Engineer: What surface does this nanobody cover? The target is the anti-sigma F factor antagonist from Natranaerobiales, and both chains are numbered sequentially, without an antibody numbering scheme.

Target: MDINVQKKGENLIVHLSGELDHHTSNLFREKIDRELKKGIYDNLVLDLSNLSFMDSSGIGAVLGRYKKIKSQNGQVFACGMNEQVKKLAEMSGLTKVINYYQNLSELERKL

Starting nanobody: QVQLQESGGGLVQAGGSLRVSCAASGRTSDINTMAWFRQAPGKEREFLAAMDRSGSTLYGDSVRGRFTISRDYAKNSVDLQLDGLRPEDTAVYYCAAAHPLFPSDNEEMYLYWGQGTQVTVSS

Modelled complex:
């Protein structure tokens, strides 16, 4: 799993590649939490366009970061979900609490 | 948007039984899974039981066989029957709710939480 993080104004943009599952969720938690300690962000943006797979552990890790961002009056955005990831996100209710879009270009127009 | 209210806590002697209840209000149509956790002073929050709308359940290992979760889907409520209580079961008992289509012991899956109800088991 590769995680690339960039700060863009008040947005923390996170590019994920590979799989977000019980093997990789702690790496995701640690990386994002380290960045959140550096400051307050309006938006956490998850670019999932290169994410091939997610399981319930991955959903939990994303929801945990959503709770942290929401406690700072921020929002979570996501884009680029493949069919498997989108189905899991819908089944788990993640899509009821995040703002999601087809791709990063469309998402960035909403920021 | 979902509010949870626990009730039924109190003082009980060791070996006794207690029933804690949780009512959900607000936008409850989005809630699929309800769960119980507890937290004793100085300890991490511990998963006890969860049940989804289909009746599928999951129990924590420490309470399997002693605690029974049940739901009243018409009232959007969840109960936990606590049997064979011991002093180490003394804790604040929390109700939690989430959108997942299946029960989970991962507290991060639960977006809505009650304020808790105290259960105290005396020797």
């Amino acid at each position: 799993m590769d995680i690339n993080v960039q700060k863009k104004g008040e947005n923390l943009i996170v590019h994920l590649s590979g799989e977000l599952d019980h093997h990789t969720s702690n790496l995701f938690r640690e990386k994002i939490d380290r960045e959140l300690k550096k400051g307050i962000y309006d938006n956490l943006v998850l670019d999932l366009s290169n994410l091939s797979f997610m399981d319930s552990s991955g959903i939990g890790a994303v929801l945990g970061r959503y709770k942290k961002i929401k406690s700072q009056n921020g929002q979570v955005f996501a884009c680029g979900m493949n069919e498997q990831v989108k189905k899991l996100a819908e089944m788990s209710g993640l899509t009821k609490v995040i703002n999601y879009y087809q791709n990063l270009s469309e998402l960035e127009r909403k920021l | 948007q979902v509010q949870l209210q626990e009730s039924g806590g109190g003082l009980v002697q060791a070996g006794g039984s207690l029933r804690v209840s949780c009512a959900a209000s607000g936008r409850t149509s989005d809630i699929n899974t309800m769960a119980w956790f507890r937290q004793a002073p100085g300890k991490e929050r511990e998963f006890l039981a969860a049940m989804d709308r289909s009746g599928s359940t999951l129990y924590g290992d420490s309470v399997r066989g002693r605690f029974t979760i049940s739901r009243d889907y018409a009232k959007n409520s969840v109960d936990l029957q606590l049997d064979g209580l011991r002093p180490e079961d003394t804790a604040v008992y929390y109700c939690a709710a989430a959108h997942p289509l299946f029960p989970s012991d991962n507290e991060e899956m639960y977006l809505y939480w009650g304020q808790g109800t105290q259960v105290t088991v005396s020797s």

Analyst: It covers a mostly helical patch. The target offers small residues such as S56, G60 and G64, nonpolar ones such as I59 and M91, and the positive charges of R29, R65, K67 and K96. The binder meets these mainly through CDR3, with D30 contributing from CDR1. Every structure here, and every gain, loss or lack of change in binding, is a computed estimate rather than a measurement.

Engineer: What does P100S do in the binder's CDR3?

Analyst: Predicted binding is greatly improved. The proline only grazes the target's M91 and S92, whereas serine rests against S92 and forms a backbone-to-backbone hydrogen bond with it. The binder's F102 also gains contact with M91 and S92. Removing proline's ring frees a backbone NH and loosens the loop, which may let it settle closer. This candidate becomes the parent.

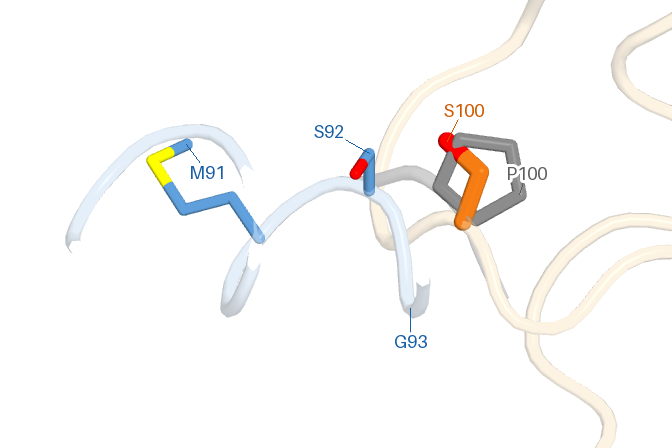
P100S beside target M91, S92 and G93, with the old side chain gray, the new one orange and target residues blue. Dashes in these pictures mark polar contacts in a single prediction; the text counts only contacts that most of the models share.

Engineer: And L111Y, further along that loop?

Analyst: Predicted affinity falls sharply. Leucine lies against the target's L63, Y66 and K67, and tyrosine keeps the last two but loses L63. The binder's E108 gains a backbone hydrogen bond to K67, apparently too little to compensate. The site may suit a compact aliphatic group better than a broad ring, so leucine stays.

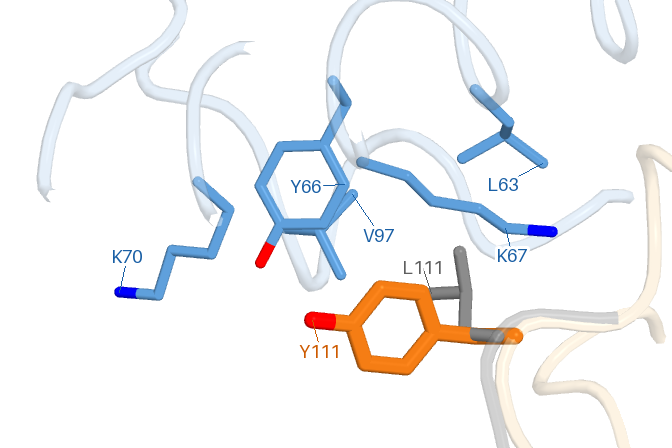
L111Y with target L63, Y66 and K67.

Engineer: How does L101K+N106L compare with the parent?

Analyst: It is expected to enhance affinity. Lysine preserves leucine's contact and backbone hydrogen bond with target M91, plausibly because its stem is also nonpolar. N106 merely skims the target's R29, S56 and G60, while leucine sits firmly against S56. The binder's E108 also picks up contact with G64. Neither substitution can be credited alone, and both join S100 in the new parent.

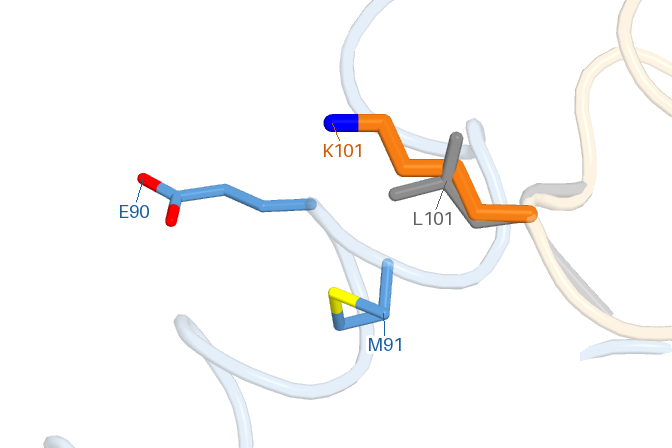
L101K near target E90 and M91.

Engineer: What about F102L+L106M?

Analyst: Predicted binding is reduced. The F102 ring spans the target's S56, M91 and S92, but leucine only brushes L88 and M91. At binder position 106, methionine trades S56 for S57. Losing the ring's broad surface is a plausible cause, though the pair cannot be separated here. The parent stands.

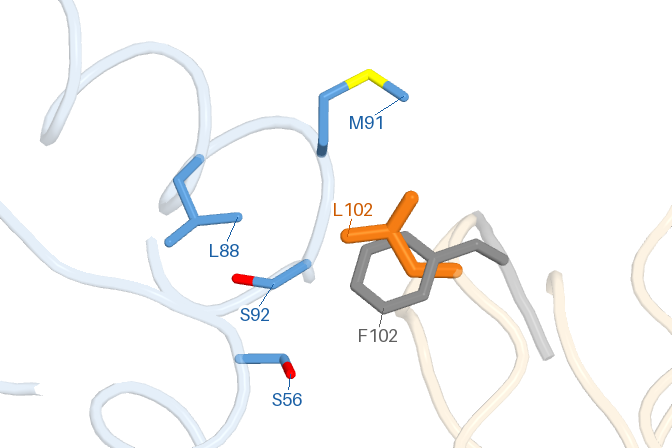
F102L with target S56, L88, M91 and S92.

Engineer: Over in CDR1, what comes of D30F?

Analyst: Predicted affinity falls. Aspartate lies against target K96 and forms a salt bridge with it, while phenylalanine finds no lasting partner. An uncharged ring cannot replace that charge pairing, which probably explains the loss.

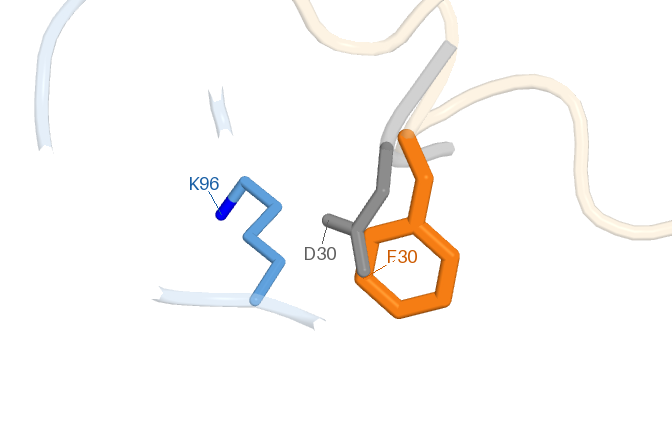
D30F beside target K96.

Engineer: Back in CDR3, how does L111H fare?

Analyst: It is expected to reduce affinity greatly. The candidate cannot be placed reliably on the target, so its contacts are unknown. Leucine fits against the target's L63, Y66 and K67, and polar histidine is presumably a poor match for their nonpolar surfaces.

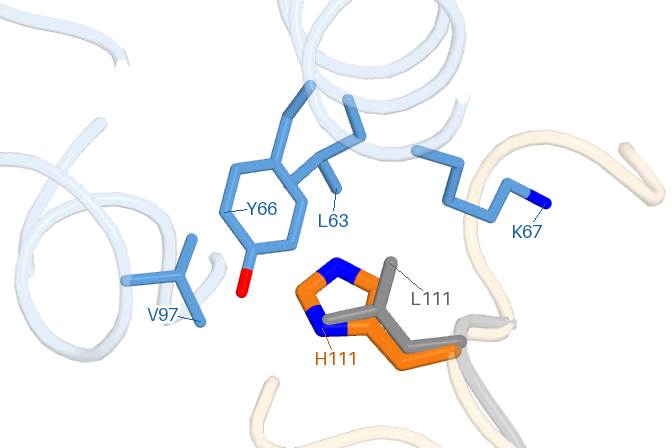
L111H laid onto the parent's pose, with target L63, Y66, K67 and V97.

Engineer: What happens with M109P?

Analyst: Predicted binding is much reduced, and no dependable binding arrangement emerges. The parent's methionine reaches target I59. Proline is shorter and constrains the backbone, so it could both give up that hydrophobic contact and distort the loop.

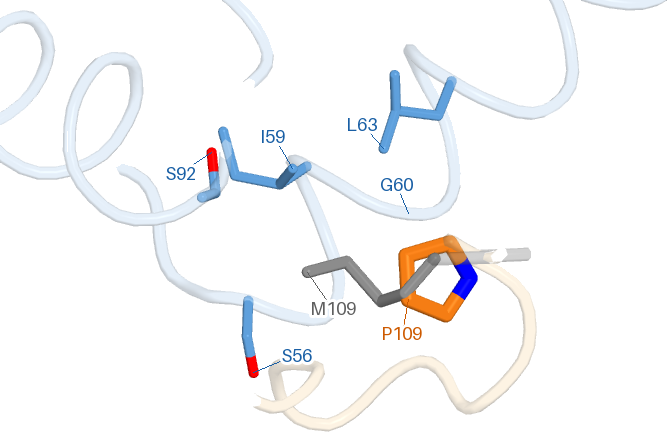
M109P overlaid on the parent's pose, near target S56, I59, G60 and L63.

Engineer: And H99N?

Analyst: Here predicted affinity drops steeply. Histidine rests against the target's G93 and K96, whereas asparagine makes no consistent contact. The binder's E108 also loses G64, which suggests an effect across the loop. The smaller amide may be unable to fill the space the ring occupies.

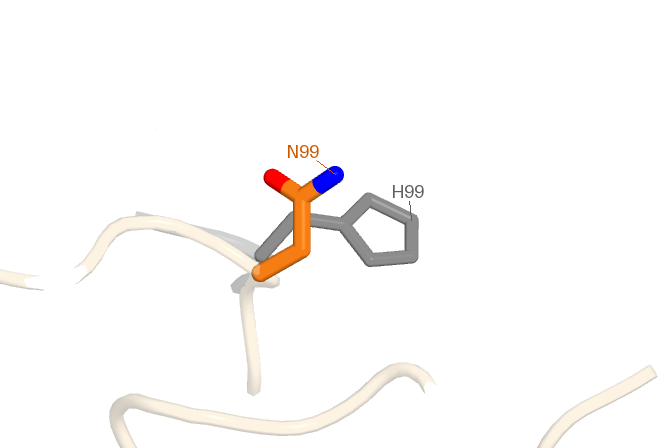
H99N with the parent binder laid onto the candidate's pose, where no target residue is close enough to draw.

Engineer: What is the effect of L106Y?

Analyst: This substitution is expected to reduce affinity. Tyrosine retains leucine's contact with target S56 and adds S57, so the contacts do not explain the decline. Touching more of the target does not guarantee a better fit, and the parent keeps leucine.

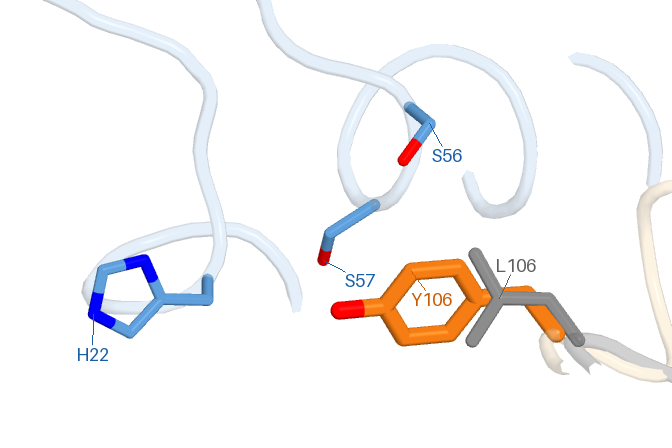
L106Y with target H22, S56 and S57.

Engineer: Where does F102T leave things?

Analyst: With reduced predicted binding. Threonine holds none of phenylalanine's contacts with the target's S56, M91 and S92. This time position 102 changes alone, supporting the inference from leucine that a smaller side chain cannot cover this patch.

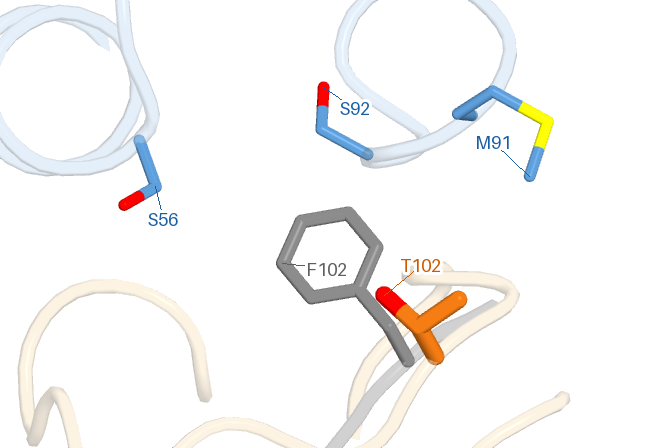
F102T with target S56, M91 and S92.

Engineer: How about L106F+Y110K?

Analyst: Predicted affinity falls a long way, and the modelled placement becomes too uncertain to read. In the parent, L106 touches target S56 and Y110 makes a backbone hydrogen bond to K67. The candidate adds bulk at one position and a positive charge near an already positive surface at the other. Either could be responsible.

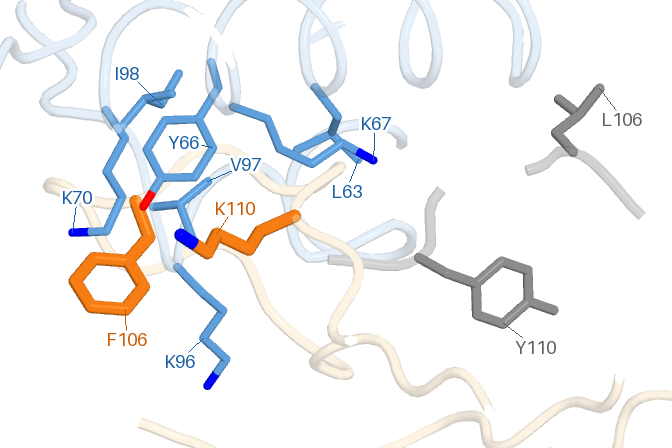
L106F+Y110K laid onto the parent's pose, with target residues including L63, Y66, K67 and K96.

Engineer: What does Y110H do by itself?

Analyst: Predicted binding is strongly reduced, with no trustworthy placement on the target. Histidine could in principle make the same backbone hydrogen bond to target K67, so that bond does not explain the result. Tyrosine's larger ring may support the loop's shape or fit, a role lysine would also struggle to fill.

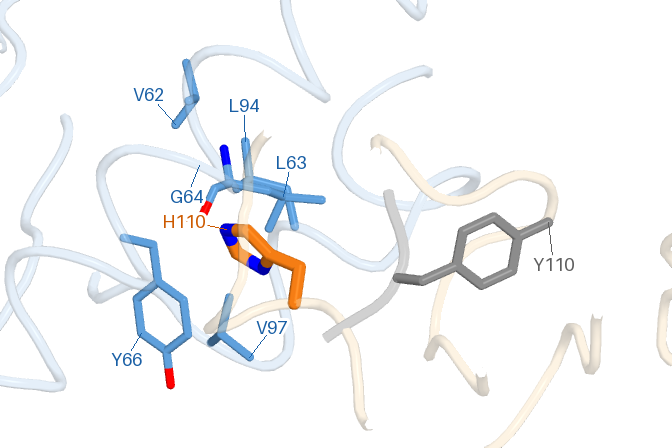
Y110H overlaid on the parent's pose, near target L63, G64, Y66 and V97.

Engineer: And the pair H99E+M109E?

Analyst: It is expected to reduce affinity severely, and the complex cannot be modelled with confidence. The parent's H99 meets the target's G93 and K96, and M109 meets I59. Glutamate might seem a natural partner for K96, but a charge beside nonpolar I59 is probably costly. The individual effects remain unresolved.

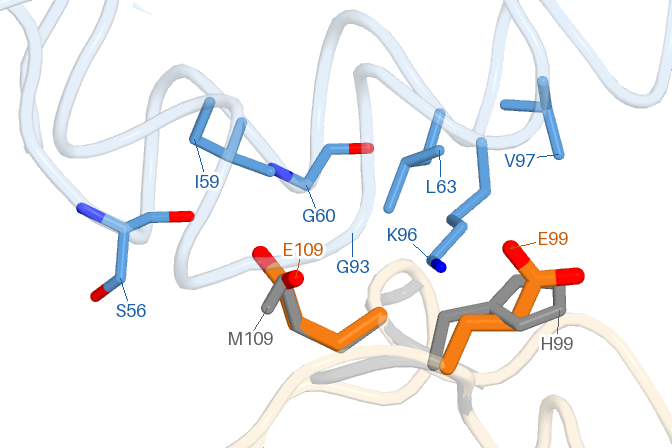
H99E+M109E laid onto the parent's pose, with target I59, L63, G93 and K96.

Engineer: What do the predictions say for S100V+M109W?

Analyst: Predicted affinity falls markedly. Valine still touches target S92 but lacks serine's backbone hydrogen bond. Tryptophan keeps methionine's contact with I59 and adds L63. Meanwhile the binder's K101 no longer rests against M91, and F102 loses S56. Extra bulk at either position may push the loop out of place.

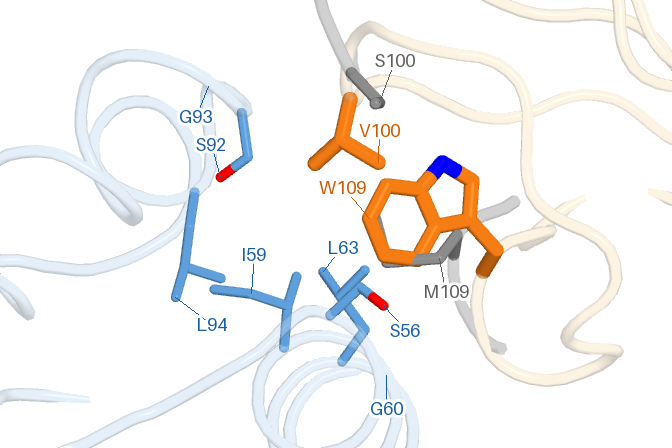
S100V+M109W with target S56, I59, L63 and S92.

Engineer: How does M109A turn out?

Analyst: Predicted binding is greatly reduced, leaving no reliable picture of the complex. Alanine's methyl group is unlikely to reach target I59 as methionine does. Since alanine lacks proline's backbone constraint, the two results together suggest that methionine's side chain itself matters.

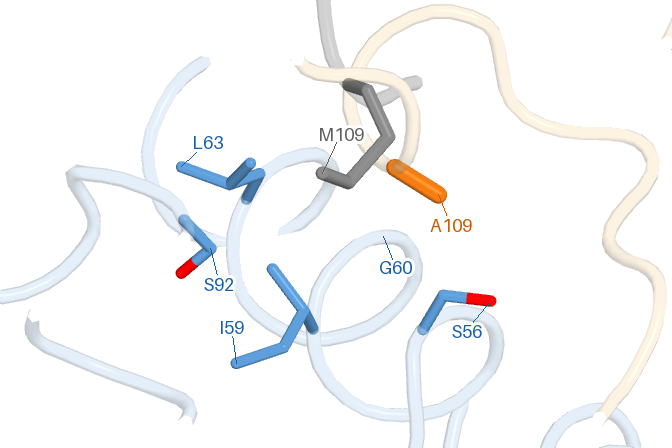
M109A with target S56, I59, G60 and L63.

Engineer: What about S100Q?

Analyst: A large fall in affinity is predicted. Glutamine keeps both the contact and the backbone hydrogen bond with target S92, so the contacts offer no explanation. One possibility, consistent with proline and valine too, is that this position has room only for a small side chain.

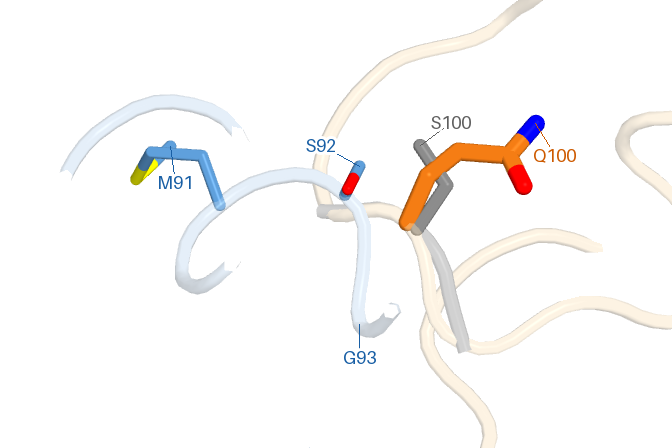
S100Q beside target M91, S92 and G93.

Engineer: And L111P?

Analyst: It is expected to reduce affinity substantially, and where the binder sits is uncertain. Proline probably cannot reproduce leucine's reach to the target's L63, Y66 and K67, and it may bend the backbone next to the binder's Y110. Like tyrosine and histidine, it does not displace leucine.

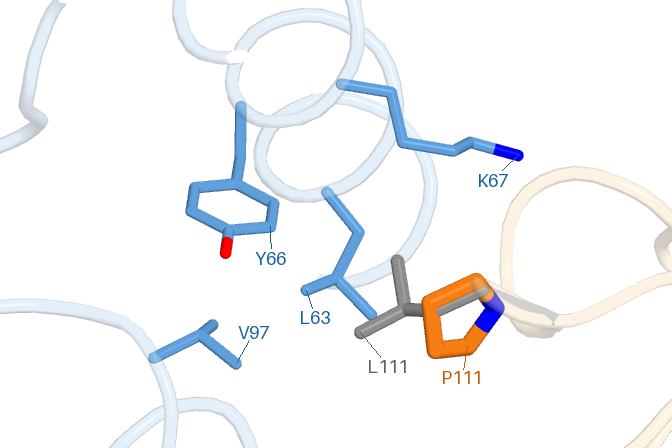
L111P overlaid on the parent's pose, with target L63, Y66, K67 and V97.

Engineer: What is the outcome of H99Y+M109T?

Analyst: Predicted binding is reduced. Tyrosine keeps histidine's contacts with the target's G93 and K96 and adds V97. Threonine touches L63 in place of methionine's I59, and the binder's F102 loses S56. The decline is milder than for the other candidates altering either position, but without separate variants it is unclear whether tyrosine helps. The parent stays.

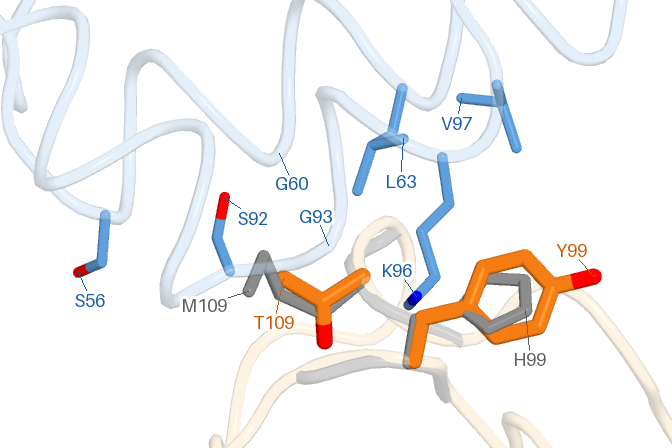
H99Y+M109T with target L63, G93, K96 and V97.

Engineer: Which design comes out best overall?

Analyst: The one carrying P100S+L101K+N106L. Its predicted binding is greatly improved over the start, and its interface is modelled with confidence.

Final nanobody: QVQLQESGGGLVQAGGSLRVSCAASGRTSDINTMAWFRQAPGKEREFLAAMDRSGSTLYGDSVRGRFTISRDYAKNSVDLQLDGLRPEDTAVYYCAAAHSKFPSDLEEMYLYWGQGTQVTVSS

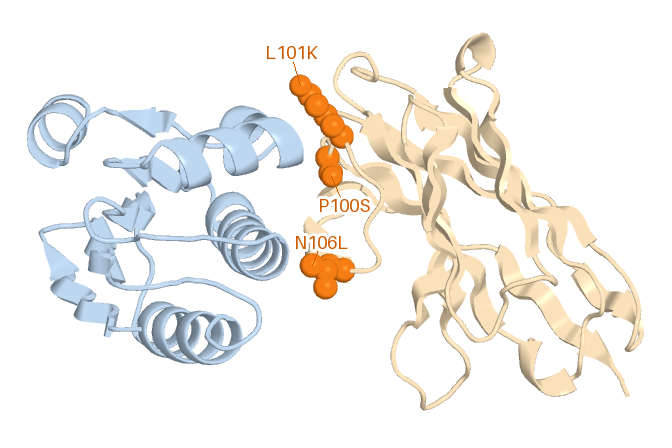
The whole final complex, with the target pale blue, the binder pale orange and the side chains that differ from the start as orange spheres.

Engineer: So what does this target want from a binder?

Analyst: The predictions favor a CDR3 that fits closely along the helices. Binder position 100 does best with a small serine, and the backbones at 100 and 101 hydrogen-bond to the target's S92 and M91. Rings suit position 99, against G93 and K96, and position 102, against S56, M91 and S92. Flexible, nonpolar M109 reaches I59, and aliphatic L111 covers L63, Y66 and K67. Tyrosine is preferred at 110, whose backbone bonds to K67. K101 and L106 are favored as a pair.

Acidic side chains complement the target's charges, with D30 pairing with K96 and E108 with R29 and R65, although E108 is never varied. The predictions argue against smaller side chains at 99, 102 or 109, bulkier ones at 100 or 106, proline at 100, 109 or 111, polar rings at 111, and giving up the charge at 30 or the tyrosine at 110.